The surface this antibody covers is a patch of strands and neighbouring helix, a mix of hydrophobic side chains, exposed backbone and charges. It belongs to a chromo shadow domain-containing protein from Acrobeloides nanus.

Target: NEPTQKKATVETPKEKPKESYGITRSDAVDFIIGVKKDEHDEELEALVKYKNGNDEFIPTSIVAELAPKDLIQYYESRLRFLQA

Starting antibody Fv: VH: EVQLQQSGPELVRPGASMKISCKASGYTFTGYNMNWVKQSHGKNLEWIGLIDFLKGGTSYNQKFKGKATLTVDKSSSTAYMELLSLTSEDSAVYYCARIPILFLNEENENYWGQGTTLTVSS VL: QAVVTQESALTTSPGETVTLTCRSSTGAGITGHHVNWVQEKPDHLFTGLIGGDNNRSPGVPARFSGSLIGDKAALTITGAQTEDEAIYFCALLYSGHWVFGGGTKLTVL

Co-folded model of the target and the binder:
Amino acid sequence: NEPTQKKATVETPKEKPKESYGITRSDAVDFIIGVKKDEHDEELEALVKYKNGNDEFIPTSIVAELAPKDLIQYYESRLRFLQA
Amino acid sequence: EVQLQQSGPELVRPGASMKISCKASGYTFTGYNMNWVKQSHGKNLEWIGLIDFLKGGTSYNQKFKGKATLTVDKSSSTAYMELLSLTSEDSAVYYCARIPILFLNEENENYWGQGTTLTVSS
Amino acid sequence: QAVVTQESALTTSPGETVTLTCRSSTGAGITGHHVNWVQEKPDHLFTGLIGGDNNRSPGVPARFSGSLIGDKAALTITGAQTEDEAIYFCALLYSGHWVFGGGTKLTVL
Repeated sequence: NEPTQKKATVETPKEKPKESYGITRSDAVDFIIGVKKDEHDEELEALVKYKNGNDEFIPTSIVAELAPKDLIQYYESRLRFLQA
Repeated sequence: EVQLQQSGPELVRPGASMKISCKASGYTFTGYNMNWVKQSHGKNLEWIGLIDFLKGGTSYNQKFKGKATLTVDKSSSTAYMELLSLTSEDSAVYYCARIPILFLNEENENYWGQGTTLTVSS
Repeated sequence: QAVVTQESALTTSPGETVTLTCRSSTGAGITGHHVNWVQEKPDHLFTGLIGGDNNRSPGVPARFSGSLIGDKAALTITGAQTEDEAIYFCALLYSGHWVFGGGTKLTVL
């Protein structure tokens, strides 16, 4: 089975125009489902679930600008305090 | 150890509703989502949806909107899935599972419940 | 709708190294889909093996490893054992939804 050189995703930057994100249009954030590294392993993206039912990956830099409290709440829920 | 203990098998009539429970232990529940998965005919796996333990927020596979309702009881560390208007096509084994998204050691741990067999007799 | 493709069956022998693959049909790269691997044994016994592409769950033998190779995710069993005979599923994350592959039946003779 020869390696199939699938013409997958063009190696364009994952960064979309900021105004294309629902959070920029003031769509209300419900919660953050998770945070991952992008496909180039260069920055973090948050999977944002909106109250209107939609979701999308948004760079955390943008979430920090436009919905910082939701991002902070997500990070706080995952804090672990190591026992000395 | 992380454990996900599901309620036992059920035999129900068409048109009924039923609720499956998934009690979690061995980790901090508010830090993780709970996923639900359907296994038909002992093979195919379909993701039903997830629920966030902290806020109770949900995300559903569109195929299961209107069929499945996910809830949590934080005081008992238990997630629930209610299935509505049952038909023979709902007969399957259902699992709760912690399926990680974030690349951290603790958050990358994948845990599954033992499964709950649902039989809808026609 | 995304389809996740796995080999339907593979056969190996004790002590051999075997690699199972998992690929997205959408042509999107596999990186960033948060690959998870789970093992199913009789009867419906699911054991999580790998989360976050390459992180073993506690208690999973070191012979199991995950990796990303080109447009595929791979589960490698180095030094397969007879108890590794099972069905192996991968799951890929697409915009908040997990999509499972059809599973690979691994036979260890």

Every structure here is modelled, and every verdict on binding comes from a prediction about the interface, not a measurement. H: and L: mark heavy- and light-chain residues, numbered sequentially along each chain; unprefixed residues are the target's. Each step is compared with the reference, the best design so far.

What happens with H:D52N/H:L102Q, when H:Asp52 in CDR-H2 rests on Phe31 and H:Leu102 in CDR-H3 grazes Val35, Lys36 and Arg78? The pair is predicted to be beneficial and becomes the reference. H:Asn52 keeps Phe31, H:Gln102 touches the target only lightly, and the pose shifts, bringing H:Tyr32 onto Arg78. Removing a charge beside an aromatic ring may help, but neither change is tested alone.

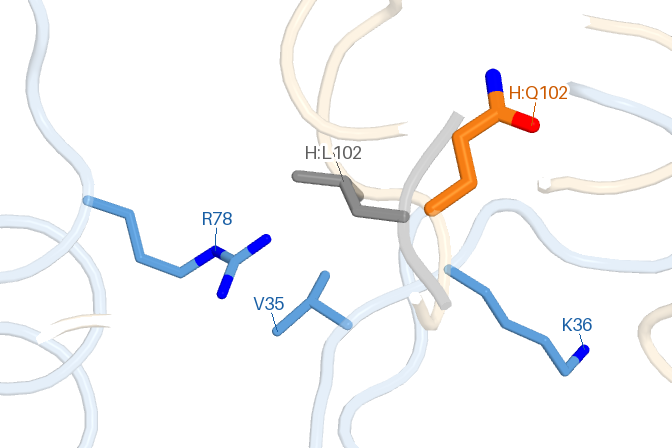
H:L102Q near Val35, Lys36 and Arg78, with the old side chain gray, the new one orange and target residues blue. Throughout, dashed lines are the polar contacts of just the one model drawn; the text goes by what most predictions agree on, which may be fewer bonds.

In CDR-L1, L:Thr31 lies against Glu39, so what does L:T31S do? The design is predicted to bind better, and the serine stays. It hardly reaches Glu39, but H:Ile101 gains a backbone hydrogen bond with Val35, H:Gln102 bonds to Arg78, and H:Phe103 meets Leu44. Losing a methyl group perhaps lets CDR-H3 settle differently.

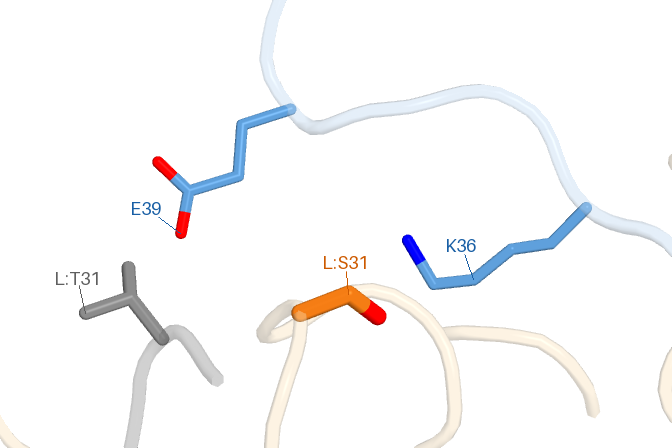
L:T31S with Lys36 and Glu39, the old binder overlaid on the new pose.

How does L:L93D/L:S95V fare in CDR-L3, where L:Leu93 leans on Phe57 and L:Ser95 brushes Asp55? It is predicted to be strongly deleterious. L:Val95 reaches Lys36, Leu47 and Phe57, but L:Asp93 holds nothing steadily, and H:Gln102 loses its bonds to Tyr74 and Arg78. A carboxylate is probably a poor substitute for leucine beside a phenyl ring.

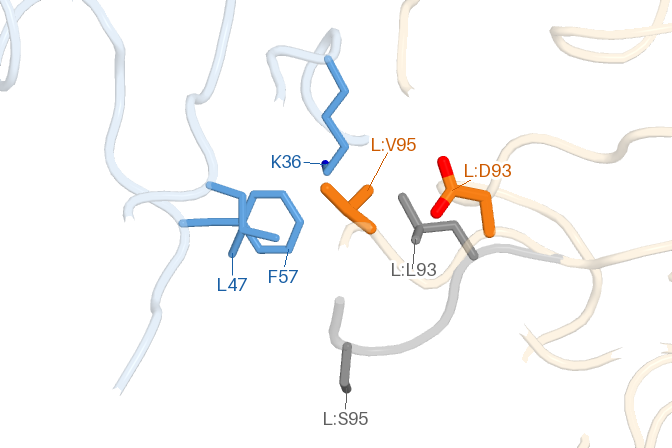
L:L93D/L:S95V with Lys36, Leu47 and Phe57, the old binder overlaid on the new pose.

Does H:N105T matter, given that H:Asn105 in CDR-H3 has no lasting target contact? The variant is predicted to bind worse. Threonine makes none either, yet hydrogen bonds to Gln73, Val35 and Tyr74 disappear elsewhere, suggesting an indirect effect through loop shape.

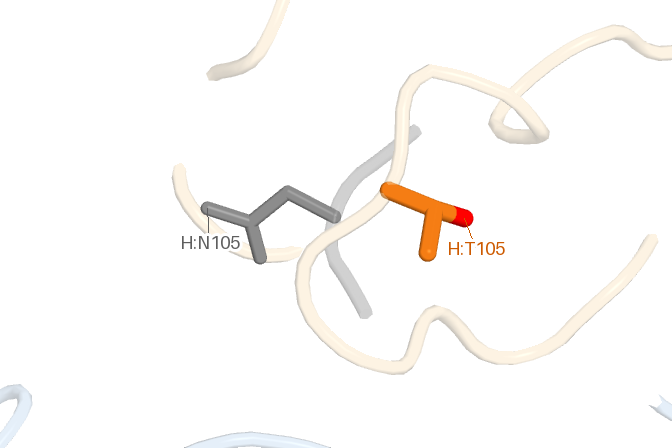
H:N105T, the old binder overlaid on the new pose, with no target residue near enough to draw.

H:Lys55 in CDR-H2 hydrogen-bonds to Gln73 and the Asp30 backbone, and H:Gln102 to Tyr74 and Arg78; what follows from H:K55L/H:Q102Y? The prediction is deleterious. H:Leu55 lies against Phe31 and Gln73, while H:Tyr102 only skims the surface. The new packing apparently cannot repay the lost hydrogen bonds.

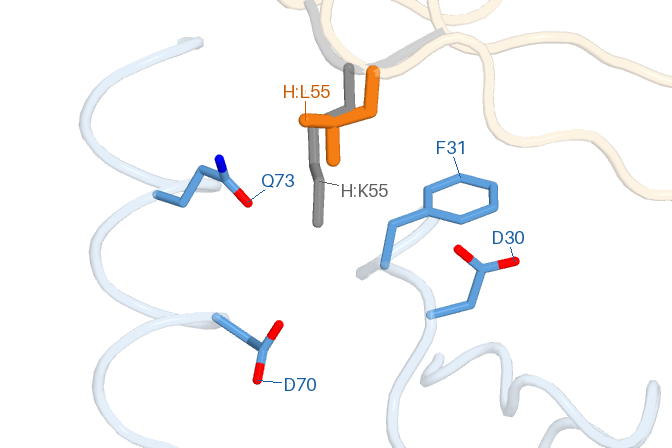
H:K55L among Asp30, Phe31, Asp70 and Gln73.

What about H:I101V/L:S31E, with H:Ile101 covering Gly34 and bonded to the Val35 backbone, and L:Ser31 just reaching Glu39? Binding is predicted to be worse. Valine preserves both contacts, but L:Glu31 presses a negative charge against Glu39. Repulsion is the likely cost, though the smaller valine may contribute.

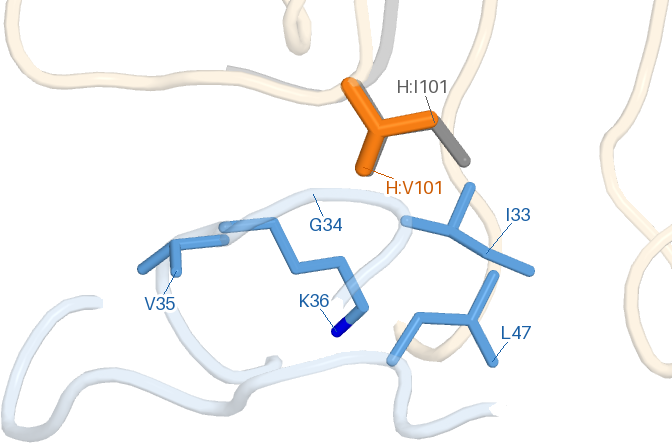
H:I101V beside Ile33, Gly34, Val35, Lys36 and Leu47.

Where does H:T58W/H:E107I lead, when H:Thr58 in CDR-H2 grazes Phe31 and Lys49, and H:Glu107 in CDR-H3 forms a salt bridge with Arg78? This step is predicted to be deleterious. Tryptophan adds no firm contact and isoleucine loses the bridge. H:Glu109 picks up Arg80, but that seemingly does not compensate for leaving Arg78 without its acidic partner.

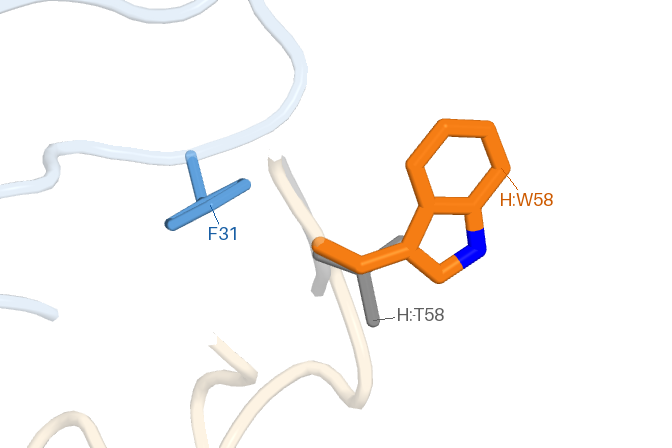
H:T58W near Phe31.

And H:K55R/H:T58D, replacing the lysine bonded to Asp30 and Gln73 and the threonine at the contact's edge? The design is predicted to bind far worse. Arginine keeps both hydrogen bonds and packs against Phe31, while aspartate remains peripheral. The H:Ile101 bond to Val35 goes, but milder setbacks lose it too, so the contacts do not explain a drop this large.

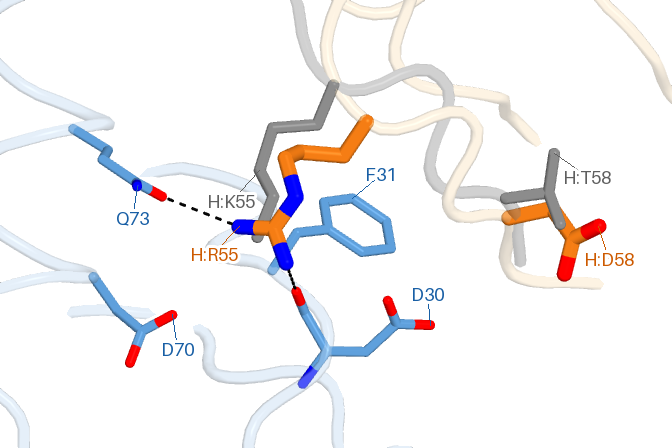
H:K55R/H:T58D with Asp30, Phe31, Asp70 and Gln73.

L:His34 in CDR-L1 now only brushes Lys36, so what comes of L:H34V? It is predicted to be neutral, and the reference stands. Valine packs against Lys36 and the pose shifts. H:Gln102 exchanges Tyr74 and Arg78 for Lys36 and the Lys37 backbone, so gains and losses may cancel.

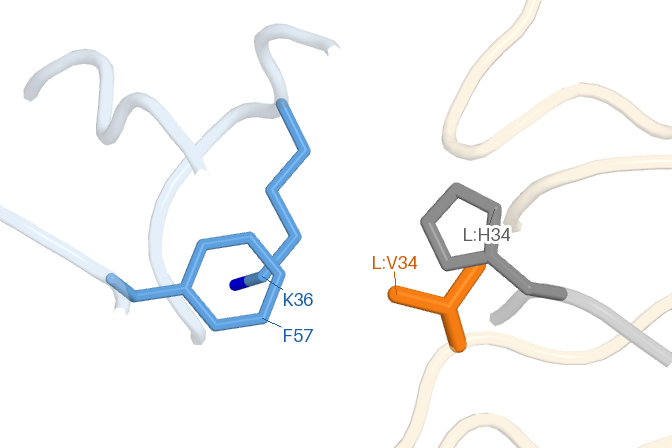
L:H34V with Lys36 and Phe57.

What is the effect of H:S59D/H:F103Q, where H:Ser59 in CDR-H2 hydrogen-bonds to Lys49, and H:Phe103 binds the Val35 backbone while touching Val35, Leu44 and Tyr75? The pair is predicted to bind worse. H:Asp59 forms a salt bridge with Lys49 but also sits near the like-charged Asp55, and H:Gln103 loses steady contact. Either repulsion or lost hydrophobic packing could be responsible.

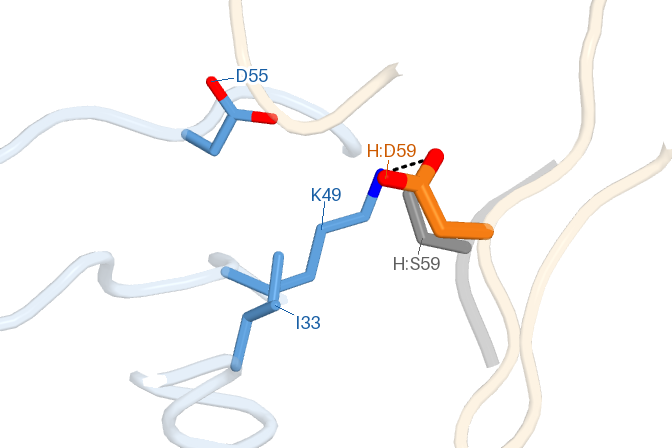
H:S59D with Ile33, Lys49 and Asp55.

Neither H:Asn108 in CDR-H3 nor L:Tyr94 in CDR-L3 steadily touches the target; what does H:N108D/L:Y94D bring? It is predicted to be beneficial, and both changes enter the reference. H:Asp108 forms a salt bridge with Arg78, L:Asp94 makes no steady contact, and H:Ile101 gains Leu47 and Phe57 while losing its bond to Val35. The new charge pair is a plausible, though not isolated, cause.

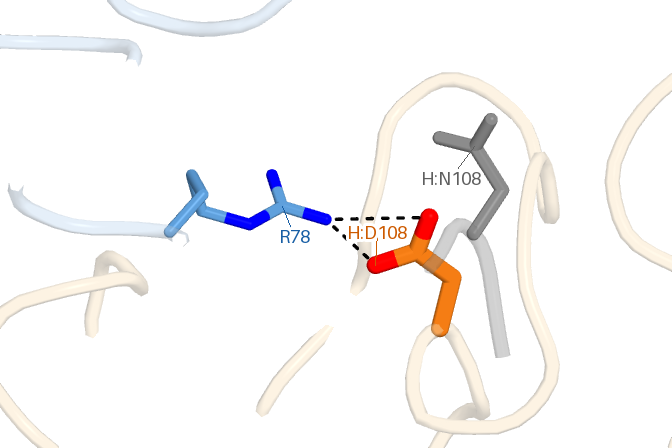
H:N108D with Arg78, the old binder overlaid on the new pose.

What if H:Y32L/H:D108S replaces both the CDR-H1 tyrosine lying on Arg78 and the aspartate paired with it? The result is predicted to be strongly deleterious. Leucine scarcely reaches Arg78, serine lets go, and H:Ile101 loses Gly34, Lys36 and Leu47. Arginine pairs well with aromatic rings and carboxylates, so removing both probably releases an anchor.

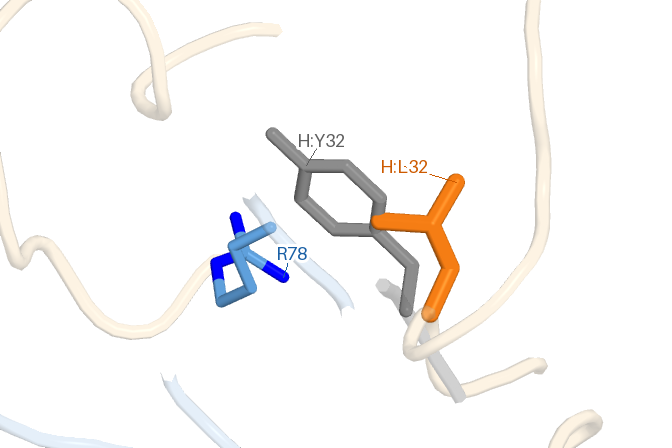
H:Y32L beside Arg78.

How about H:K55I/H:T58G, now that H:Lys55 engages Asp70 by a salt bridge as well as touching Asp30 and Gln73, while H:Thr58 still grazes Phe31 and Lys49? Worse binding is predicted. Isoleucine packs against Phe31 and Gln73 but cannot replace the polar bonds, a likely cost. Glycine stays marginal and may loosen the loop.

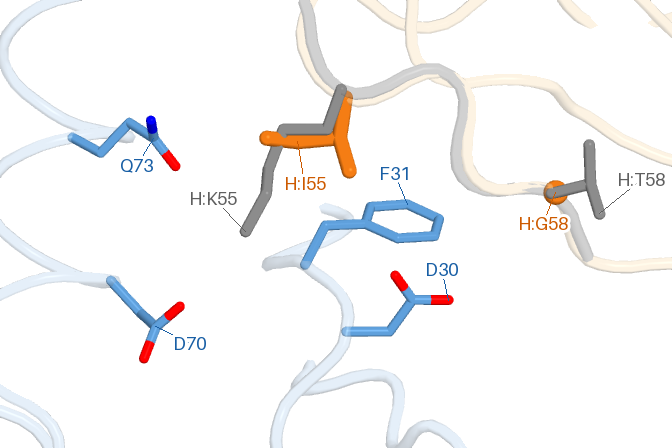
H:K55I/H:T58G with Asp30, Phe31, Asp70 and Gln73.

What does H:F29V/L:H34V do, with H:Phe29 in CDR-H1 making no steady contact and L:His34 lightly touching Lys36? The combination is predicted to bind better and becomes the reference. L:Val34 again packs against Lys36, and although H:Val29 holds no target residue, nearby H:Tyr32 gains a hydrogen bond to Arg78. Since L:H34V alone was neutral on an earlier reference, the gain may depend on H:F29V or on the changed background.

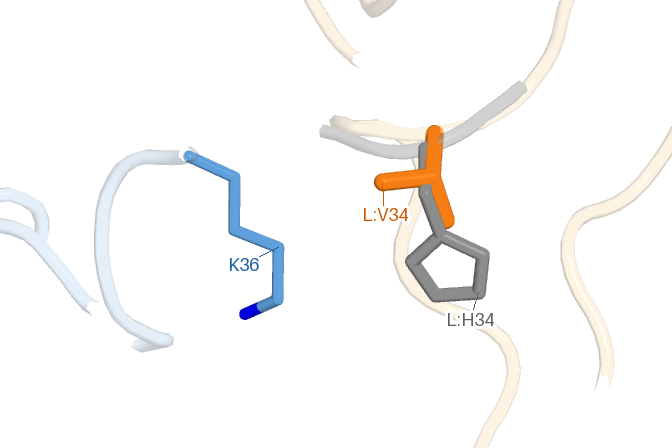
L:H34V beside Lys36.

H:Leu54 in CDR-H2 rests on Gln73; what happens with H:L54F? The change is predicted to be neutral and is not kept. The larger ring also reaches Ser77, and H:Gly31 gains backbone bonds, but H:Tyr32 loses its hydrogen bond to Arg78. The trade appears roughly even.

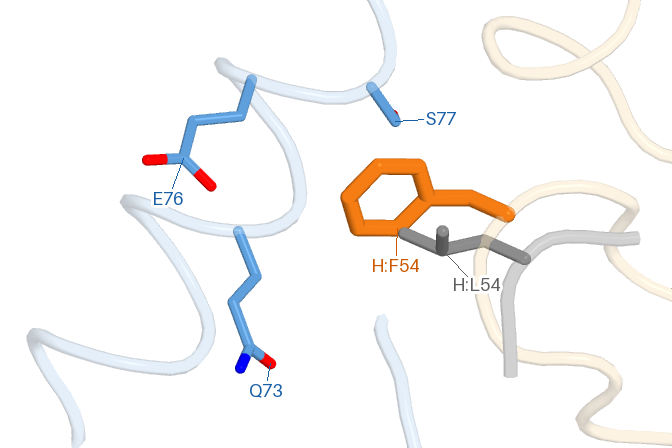
H:L54F with Gln73, Glu76 and Ser77.

The best design therefore carries H:F29V/H:D52N/H:L102Q/H:N108D and L:T31S/L:H34V/L:Y94D. It is predicted to bind far better than the start, with a confidently modelled interface.

Final design: VH: EVQLQQSGPELVRPGASMKISCKASGYTVTGYNMNWVKQSHGKNLEWIGLINFLKGGTSYNQKFKGKATLTVDKSSSTAYMELLSLTSEDSAVYYCARIPIQFLNEEDENYWGQGTTLTVSS VL: QAVVTQESALTTSPGETVTLTCRSSTGAGISGHVVNWVQEKPDHLFTGLIGGDNNRSPGVPARFSGSLIGDKAALTITGAQTEDEAIYFCALLDSGHWVFGGGTKLTVL

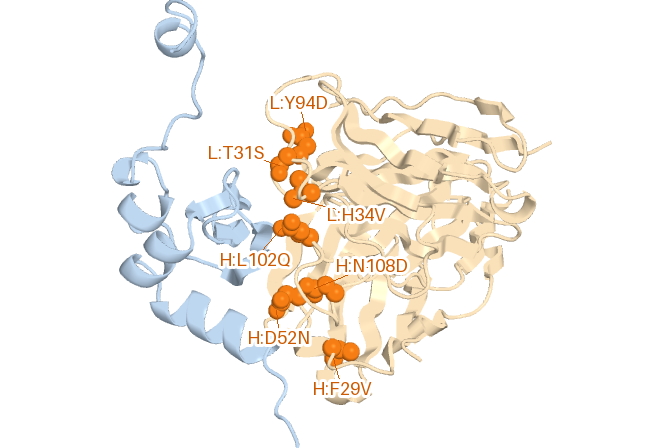
The final complex, target pale blue and binder pale orange, with side chains that differ from the start as orange spheres.

What, then, does this target want? The predictions favor holding Arg78 between an aromatic ring and an acid, H:Tyr32 and H:Asp108, with H:Glu107 pairing with Arg80. They favor lysine at H:55, where Asp30, Asp70 and Gln73 offer polar partners, although its replacements were never tested alone.

Across the strands, the favored design uses hydrophobic side chains: H:Leu50 on Phe31, H:Ile101 on Gly34, Val35 and Phe57, H:Leu104 on Val35 and Lys37, L:Val34 on Lys36, and L:Leu93 on Phe57. Uncharged polar residues complete it, with H:Asn52 on Phe31, H:Asn33 and H:Gln102 bonding to the Ile33 and Lys37 backbones, H:Ser59 to Lys49, and L:His33 to Asp38 and Asp41.

The predictions discourage acids facing Glu39, Asp55 or Phe57, stripping Arg78 of its partners, and assuming that a loop residue without contacts, such as H:Asn105, is free to change.